The target was a GYD domain-containing protein from a Candidatus Aminicenantes bacterium.

Target sequence: MLFHVIMTHTEDNCPGYDREKMPEVLEAFKNLEARGKELNVKQHYFVWCPPSHVAFLLLEADSLNEVSRYIFSIPMRQDTQIVPVEHLQDTMAMAKKLMEK

Starting nanobody, numbered sequentially along the chain: QVQLQESGGGLVQPGGSLRLSCAASGSISGYKLVGWYRQAPGKQREQVATITPNGDTGYADSVKGRFTISRDNAKNTVYLQMNSLKPEDTAVYYCNAWRVLGGGKEEDSWGQGTQVTVSS

A model of the two together, with the target as the first chain:
């Protein structure tokens, strides 16, 4: 299944302003590849906007549980929204088949 | 570590409904992920339902549209509403709460389980 993830945090909670927490956060980022293998989570993208304190991910996993354990392993206080998604092409292909019969 | 206690299990006929409750003995606010698992005889424990702090929910394919997870933060309680029950839903149901500890370590807290039996 594909999951789109939106993570936001307040400026007050940004690890970029917390020298005590930044090393732990960086270590968690270094470990994401290994974490993904452990949980069977594939990361299609992970992009972010530093000025807006927002990140966007597209993840592939068996369930919300694996996606959540992957994301929440990063020791940051964030508001996280996780939405199951599909490619528009897959939706359109099914709709076209239904229209043909 | 939080202590979890399930209740609401029992015997029900196919097509029936049950509501499971999971009461936490302390604050669950430090636990990022809360959910329900089940284990049928001779099978591995499987994930049933998950709820995130933002209220996003996920379900096993076998229970989608029939089961609903919810939480009441004021009562430190998690619920599983089970409708249209089938014999295949017969299992011990476990509540789980998960958090990350410092240094990249994780902690799962489990309840003792409650038996659900669906038979004609």
């Amino acid at each position: 299944m594909l999951f789109h993830v939106i993570m936001t945090h307040t400026e007050d909670n940004c690890p970029g302003y917390d020298r005590e927490k930044m090393p732990e956060v960086l270590e968690a980022f270094k470990n994401l590849e290994a974490r993904g293998k452990e949980l069977n989570v594939k990361q299609h993208y992970f992009v972010w906007c530093p000025p807006s304190h927002v990140a966007f991910l597209l993840l592939e996993a068996d369930s919300l549980n694996e996606v959540s354990r992957y994301i929440f392993s990063i020791p940051m206080r964030q508001d996280t929204q996780i939405v199951p998604v599909e490619h528009l092409q897959d939706t359109m292909a099914m709709a076209k088949k239904l229209m043909e019969k | 570590q939080v202590q979890l206690q399930e209740s609401g299990g029992g015997l029900v006929q196919p097509g029936g409904s049950l509501r499971l409750s999971c009461a936490a003995s302390g604050s669950i606010s430090g636990y990022k992920l809360v959910g329900w698992y089940r284990q049928a005889p001779g099978k591995q424990r499987e994930q049933v339902a998950t709820i995130t702090p933002n209220g996003d929910t996920g379900y096993a394919d076998s229970v989608k549209g029939r089961f609903t997870i919810s939480r009441d933060n004021a009562k430190n309680t998690v619920y599983l509403q089970m409708n249209s029950l089938k014999p295949e839903d017969t299992a011990v149901y476990y509540c789980n709460a998960w958090r990350v500890l410092g240094g990249g370590k994780e902690e799962d807290s489990w309840g003792q389980g409650t038996q659900v039996t669906v038979s004609s």

All structures and effects on binding described here were computed predictions, not measurements.

## Mutant 1

The binder's leucine 33 was changed to phenylalanine, threonine 52 to isoleucine, valine 100 to arginine and aspartate 108 to serine. Leu33 in CDR1 had rested against target Ser68 and Arg69, and Thr52 in CDR2 against Leu64. In CDR3, Val100 had grazed target Phe72 and Ser73, while Asp108 formed a salt bridge with Arg69.

The model suggested that these swaps left affinity far lower than before. No reliable pose emerged. Losing an acid and adding a base near the target's arginine may have hurt, as may crowding.

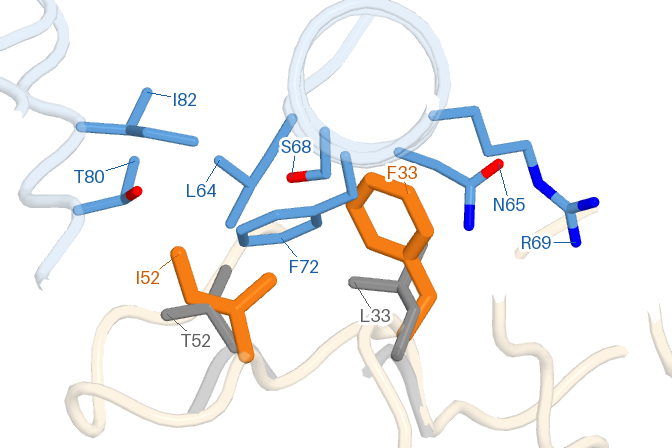
Leucine 33 to phenylalanine and threonine 52 to isoleucine, laid onto the earlier pose, with old side chains gray, new ones orange, and target residues including Leu64, Ser68 and Arg69 blue. Here and below, any dashes link polar atoms that lie close in one sampled model; the text counts only contacts that most of the models share.

## Mutant 2

Two CDR2 swaps took threonine 52 to glycine and proline 53 to alanine. The old residues had leaned on target Leu64 and Phe72, respectively.

This variant was predicted to be a much worse binder than the best design so far, still the starting one. Its placement was uncertain. The swaps plausibly loosened the loop while removing nonpolar contact.

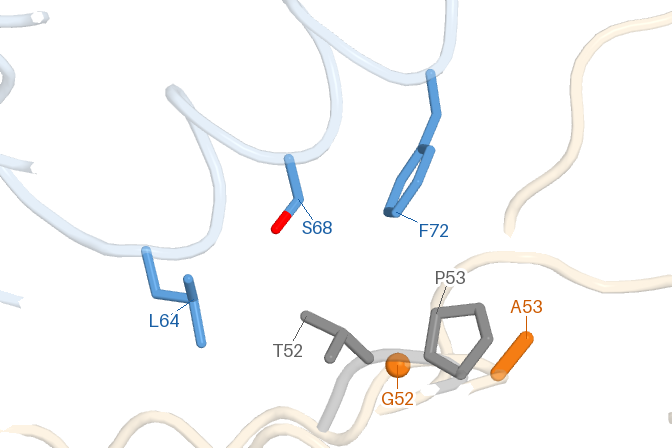
Threonine 52 to glycine and proline 53 to alanine, beside target Leu64 and Phe72.

## Mutant 3

The binder's lysine 32 went to phenylalanine and tryptophan 98 to aspartate. Both had lain against target Phe72, and Trp98 also against Arg69.

With these swaps, the binder was expected to bind far less tightly, and no dependable complex was found. Aspartate could hardly replace a broad ring against Phe72, although the lysine swap may also have mattered.

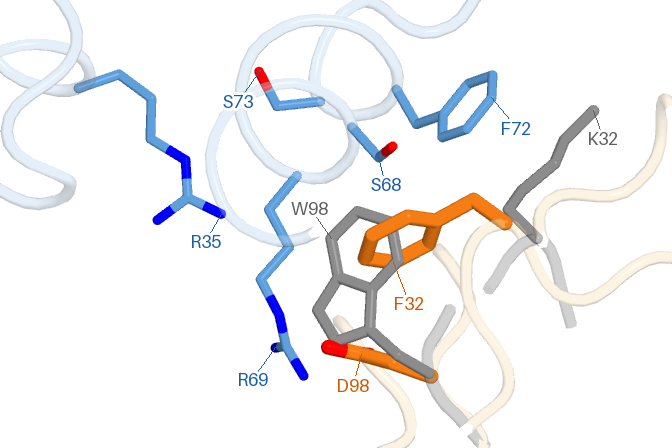
Lysine 32 to phenylalanine and tryptophan 98 to aspartate, laid onto the earlier pose near target Arg69 and Phe72.

## Mutant 4

Aspartate 56 became glycine and valine 100 became serine. Binder Asp56 had packed against target Ile82 and hydrogen-bonded to its backbone; Val100 had only brushed Phe72 and Ser73.

With both introduced, predicted affinity held roughly steady, and the starting design was kept. Gly56 merely grazed target Leu64, and Ser100 remained as marginal as valine. Binder Glu106 gained a salt bridge with target Arg69, perhaps offsetting the lost hydrogen bond.

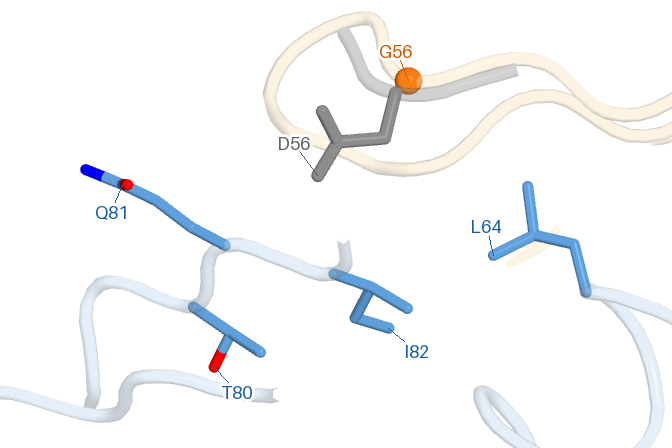
Aspartate 56 to glycine, near target Leu64 and Ile82.

## Mutant 5

This mutant changed threonine 52 to serine, tryptophan 98 to valine, glycine 102 to alanine and glutamate 106 to aspartate. Thr52 had contacted target Leu64, Trp98 had covered Arg69 and Phe72, and Gly102 had skimmed Glu24. Glu106 had formed a salt bridge with target Arg35, close to the like-charged Glu38.

The model put affinity far below that of the start and offered no trustworthy pose. Smaller side chains at 52 and 98 may have left the target's nonpolar surface poorly covered.

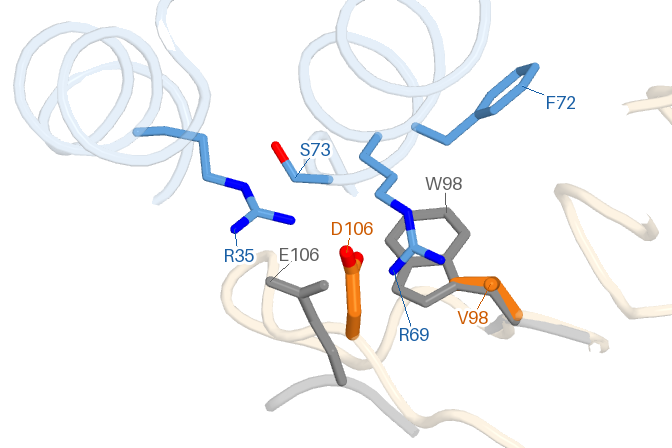
Tryptophan 98 to valine and glutamate 106 to aspartate, laid onto the earlier pose near target Arg35, Arg69 and Phe72.

## Mutant 6

The swaps were threonine 50 to phenylalanine, asparagine 54 to aspartate, aspartate 56 to tyrosine and glycine 103 to phenylalanine. On the target, Thr50 had touched and hydrogen-bonded to Asn65, Asn54 had met Thr80, Asp56 had held Ile82, and Gly103 had grazed Glu24.

The variant was computed to be a worse binder than the best design so far, and its pose shifted. Phe50 reached target Leu64 and Ser68, Tyr56 lay against Thr80 and Gln81 while retaining the Ile82 backbone bond, and Phe103 only skimmed Glu24. However, Asp54 sat near target Asp79, binder Lys32 left Phe72, and framework Gln47 lost its bonds to Ser63 and Glu66. Repulsion and added bulk may have outweighed the new packing.

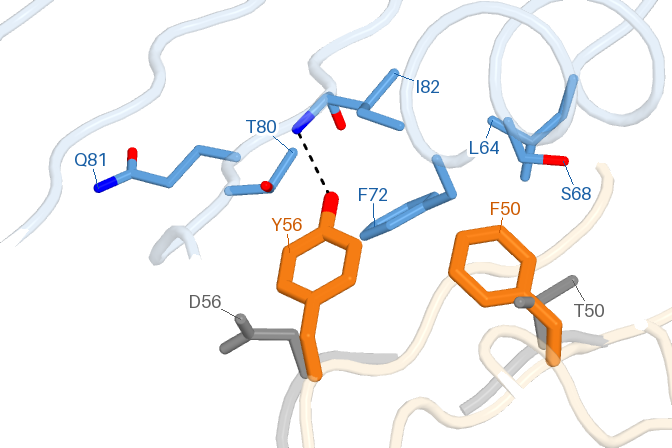
Threonine 50 to phenylalanine and aspartate 56 to tyrosine, with the old binder laid onto the new pose near target Leu64, Ser68, Gln81 and Ile82.

## Mutant 7

Threonine 50 was changed to leucine and valine 100 to serine. Thr50 had been hydrogen-bonded to target Asn65, whereas Val100 sat at the fringe of Phe72 and Ser73.

With this pair, the binder was expected to bind more tightly, and it became the best design so far. Leu50 packed against Asn65 without the hydrogen bond, and Ser100 stayed peripheral. Binder Thr52 gained contact with target Phe72, Asp56 with Gln81, and Glu106 with Arg69, though framework Tyr37 and Gln47 lost bonds to Asn65 and Glu66. Since Ser100 had also appeared in the neutral mutant 4, a better nonpolar fit at 50 was the likelier explanation, but neither swap was tested alone.

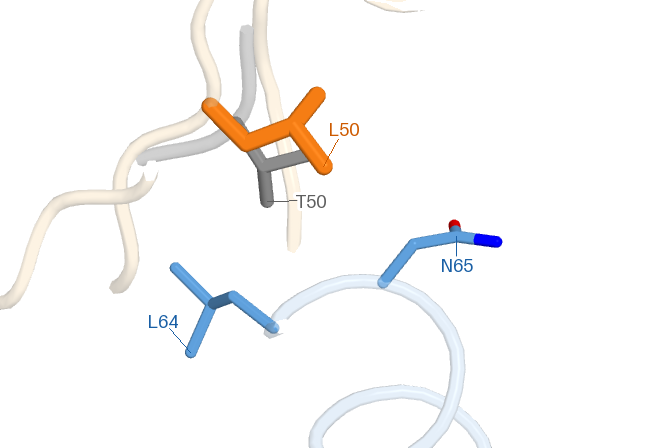
Threonine 50 to leucine, beside target Leu64 and Asn65.

## Mutant 8

Building on mutant 7, proline 53 went to serine, asparagine 54 to glycine, glycine 103 to tyrosine and lysine 105 to glutamate. Pro53 had rested on target Phe72 and Asn54 on Thr80; the other two had no consistent contact.

With these introduced, predicted affinity rose, and all four were carried forward. Tyr103 settled against target Glu24 and Leu50 now also reached Leu64. Ser53 and Gly54 only brushed their old partners, Glu105 made no lasting contact, and the bridge from binder Glu106 to Arg69 disappeared. The tyrosine's added surface or a reseated CDR2 could have supplied the gain.

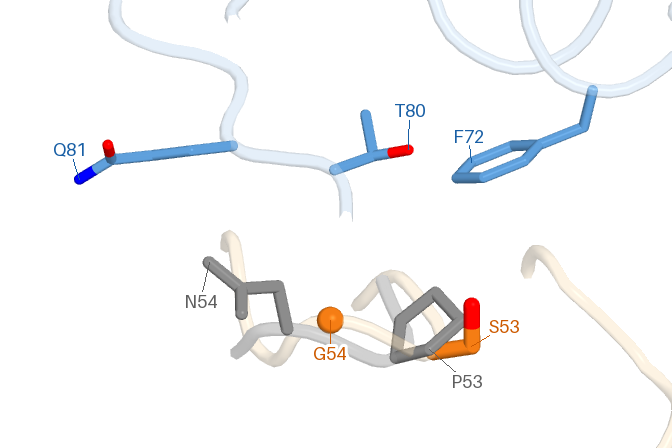
Proline 53 to serine and asparagine 54 to glycine, near target Phe72 and Thr80.

## Mutant 9

Starting from mutant 8, leucine 50 became isoleucine, serine 53 threonine, threonine 57 serine and asparagine 96 tyrosine. Leu50 had packed against target Leu64 and Asn65; the others had lightly touched Phe72, Leu64 and Arg69, respectively.

The model suggested that affinity ended up far lower. Yet the first three positions kept their contacts, Tyr96 hydrogen-bonded to target Arg69, and binder Leu33 regained contact with that arginine. Binder Gln47 lost its bond to Ser63, but the contacts did not explain so large a drop.

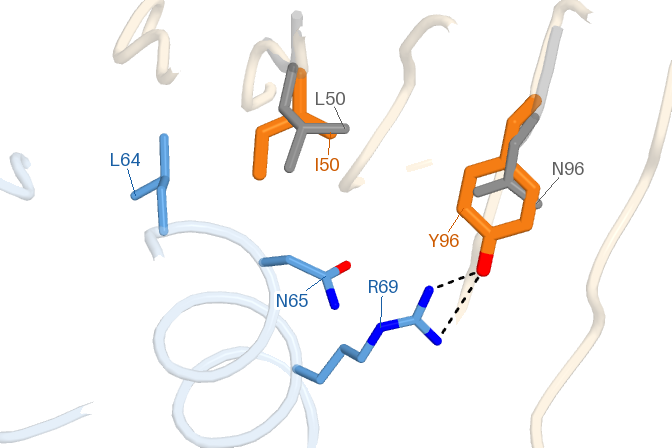
Leucine 50 to isoleucine and asparagine 96 to tyrosine, near target Leu64, Asn65 and Arg69.

## Mutant 10

This mutant took threonine 52 to valine, serine 53 to leucine, aspartate 56 to phenylalanine and glycine 102 to serine. Thr52 had touched target Leu64 and Phe72, and Asp56 had met Gln81 and Ile82, bonding to the latter's backbone. Ser53 and Gly102 had grazed Phe72 and Glu24.

It was predicted to be a far worse binder than the best design so far, with no well-defined pose. Making CDR2 bulkier and greasier may have spoiled its fit against the target's strand.

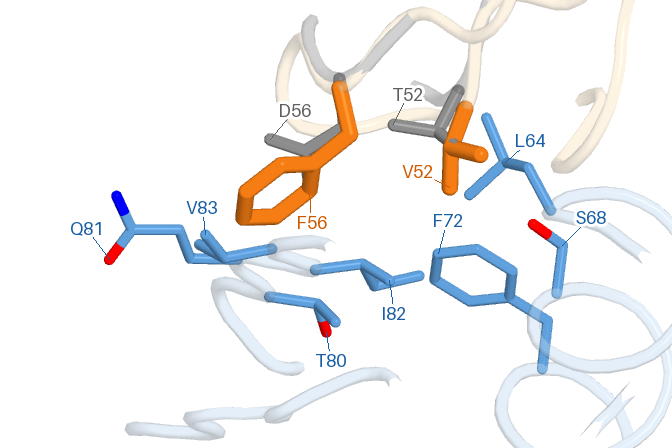
Threonine 52 to valine and aspartate 56 to phenylalanine, laid onto the earlier pose near target Leu64, Phe72 and Ile82.

## Mutant 11

The swaps were leucine 33 to tryptophan, leucine 50 to valine, glycine 54 to glutamine and tyrosine 103 to lysine. On the target, Leu33 had lain against Asn65 and Ser68, Leu50 against Leu64 and Asn65, and Tyr103 against Glu24, while Gly54 skimmed Thr80.

The binder was expected to bind much less tightly, and the model could not place it reliably. Tryptophan may have been too large and valine too short for the helix they faced.

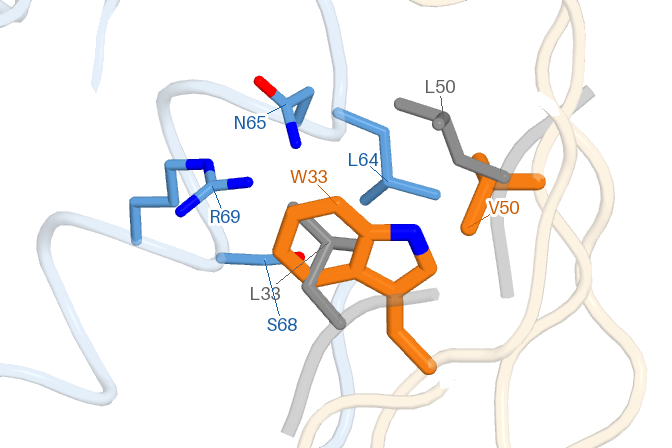
Leucine 33 to tryptophan and leucine 50 to valine, near target Leu64, Asn65 and Ser68.

## Mutant 12

Lysine 32 was changed to valine and glutamate 106 to lysine. Lys32 had leaned on target Phe72, and Glu106 had paired with Arg35 near Glu38.

With both introduced, computed affinity fell sharply, leaving no credible pose. Lysine might have suited Glu38 but would have repelled Arg35, and valine may have been too short to reach Phe72.

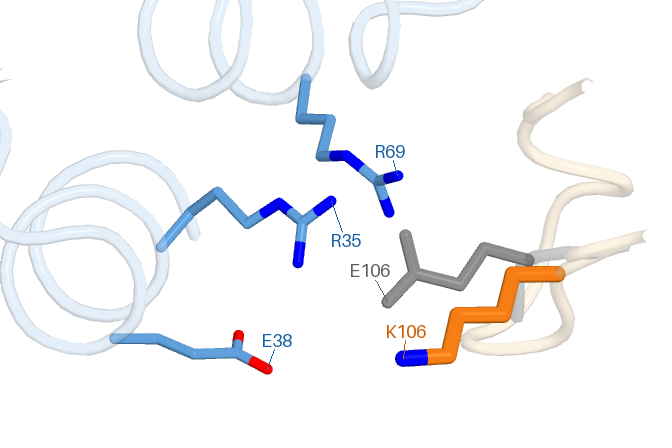
Glutamate 106 to lysine, laid onto the earlier pose near target Arg35 and Glu38.

## Mutant 13

Lysine 32 went to histidine and leucine 50 to asparagine. Lys32 had contacted target Phe72, and Leu50 had covered Leu64 and Asn65.

The model suggested that these swaps lowered affinity. His32 still packed against Phe72, but Asn50 hardly reached its partners. Binder Tyr37 and Asn96 gained hydrogen bonds to target Asn65 and Arg69, which apparently did not make up for the lost leucine packing.

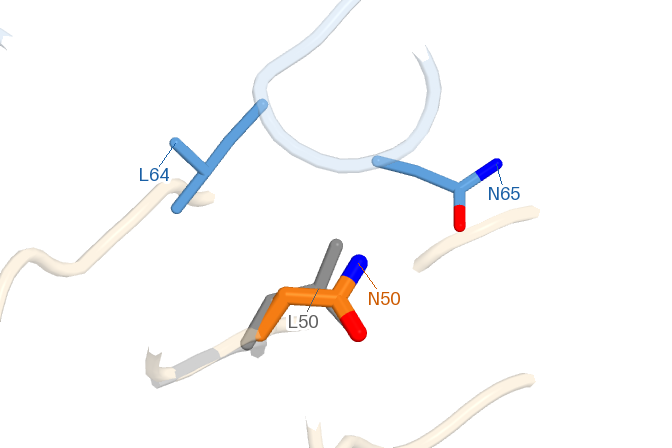
Leucine 50 to asparagine, beside target Leu64 and Asn65.

## Mutant 14

Lysine 32 became asparagine and aspartate 56 became glycine. Lys32 had rested on target Phe72, and Asp56 had touched Gln81 and bonded to the Ile82 backbone.

The variant was predicted to be a much worse binder than the best design so far, and its pose was unresolved. Gly56 had been tolerated in mutant 4, so suspicion fell on Asn32, although Asp56 might have mattered more once position 54 was also glycine.

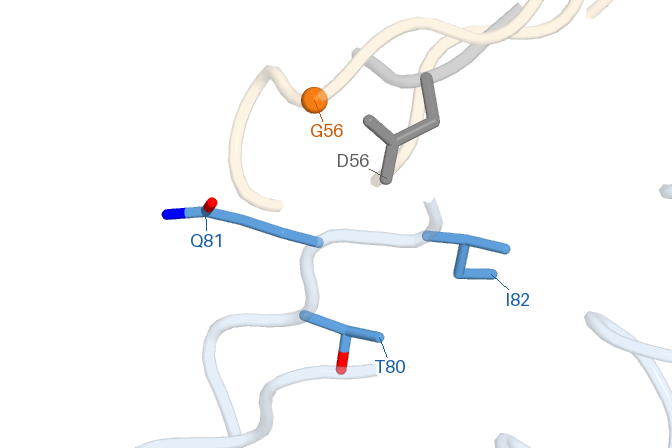
Aspartate 56 to glycine, near target Gln81 and Ile82.

## Mutant 15

The swaps were leucine 50 to serine, threonine 57 to valine, tryptophan 98 to tyrosine and glutamate 106 to aspartate. On the target, Leu50 had covered Leu64 and Asn65, Thr57 had brushed Leu64, Trp98 had spanned Arg69 and Phe72, and Glu106 had paired with Arg35.

With these changes, the binder was expected to bind less tightly. Val57 and Asp106 behaved like their predecessors, but Ser50 only grazed its partners. Tyr98 kept Arg69 and hydrogen-bonded to Arg35, yet left Phe72. Binder Lys32 and Tyr37 also gained bonds, to the target's Met76 backbone and Asn65. Again, added polar contacts seemed a poor trade for nonpolar packing.

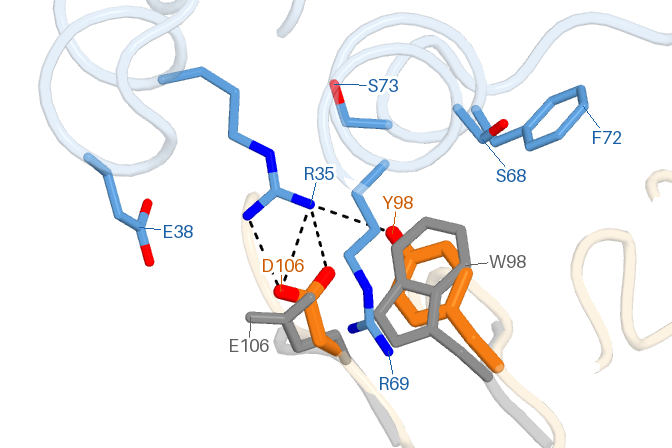
Tryptophan 98 to tyrosine and glutamate 106 to aspartate, near target Arg35, Arg69 and Phe72.

## Mutant 16

Leucine 33 went to asparagine, aspartate 56 to leucine, glycine 102 to threonine and tyrosine 103 to serine. Leu33 had packed against target Asn65 and Ser68, and Asp56 against Gln81 and Ile82. Gly102 and Tyr103 had faced Glu24, the tyrosine more closely.

With these introduced, predicted affinity dropped steeply and no convincing pose remained. Reduced packing at 33 and 103, and a side chain at 56 unable to hydrogen-bond, could all have contributed.

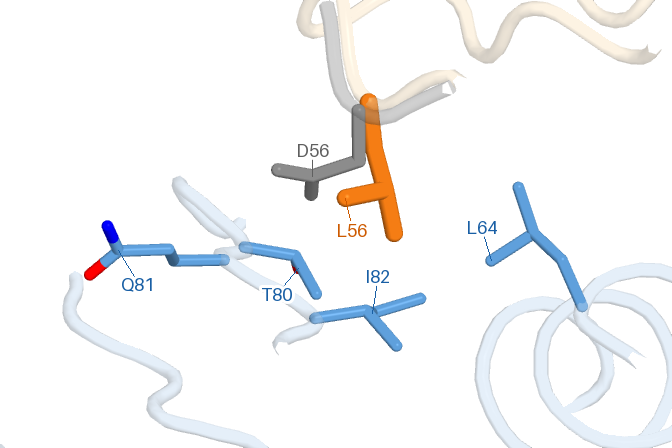
Aspartate 56 to leucine, laid onto the earlier pose near target Gln81 and Ile82.

## The final design and what the target wanted

Mutant 8 was the best overall, carrying Leu50, Ser53, Gly54, Ser100, Tyr103 and Glu105. It was predicted to bind far better than the start, with moderate confidence in its interface.

Final sequence: QVQLQESGGGLVQPGGSLRLSCAASGSISGYKLVGWYRQAPGKQREQVALITSGGDTGYADSVKGRFTISRDNAKNTVYLQMNSLKPEDTAVYYCNAWRSLGYGEEEDSWGQGTQVTVSS

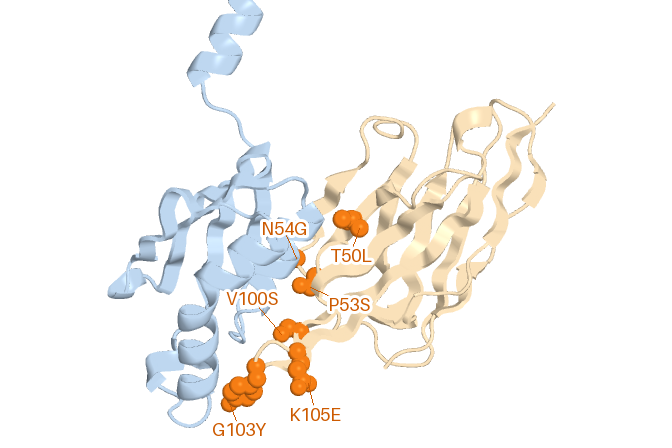
The final complex, with the target pale blue, the binder pale orange and side chains that differ from the start shown as orange spheres.

Because swaps always came in groups, preferences at single positions remained inferences. The predictions favored close packing along the target helix from Leu64 to Phe72: leucines at binder positions 33 and 50, threonine at 52, the long lysine chain at 32, and tryptophan at 98 across Arg69 and Phe72. Every mutant that replaced one of these residues fared worse.

Around that core, they favored acids at binder 106 and 108 facing target Arg35 and Arg69, Gln47 bonding to Ser63, and Tyr103 against Glu24. Small residues suited 53 and 54, and Asp56 held the Ile82 backbone, though it was dispensable in one setting. The predictions argued against shrinking the core side chains, crowding CDR2, reversing the charge at 106, placing an acid near target Asp79, or giving up nonpolar packing for extra hydrogen bonds.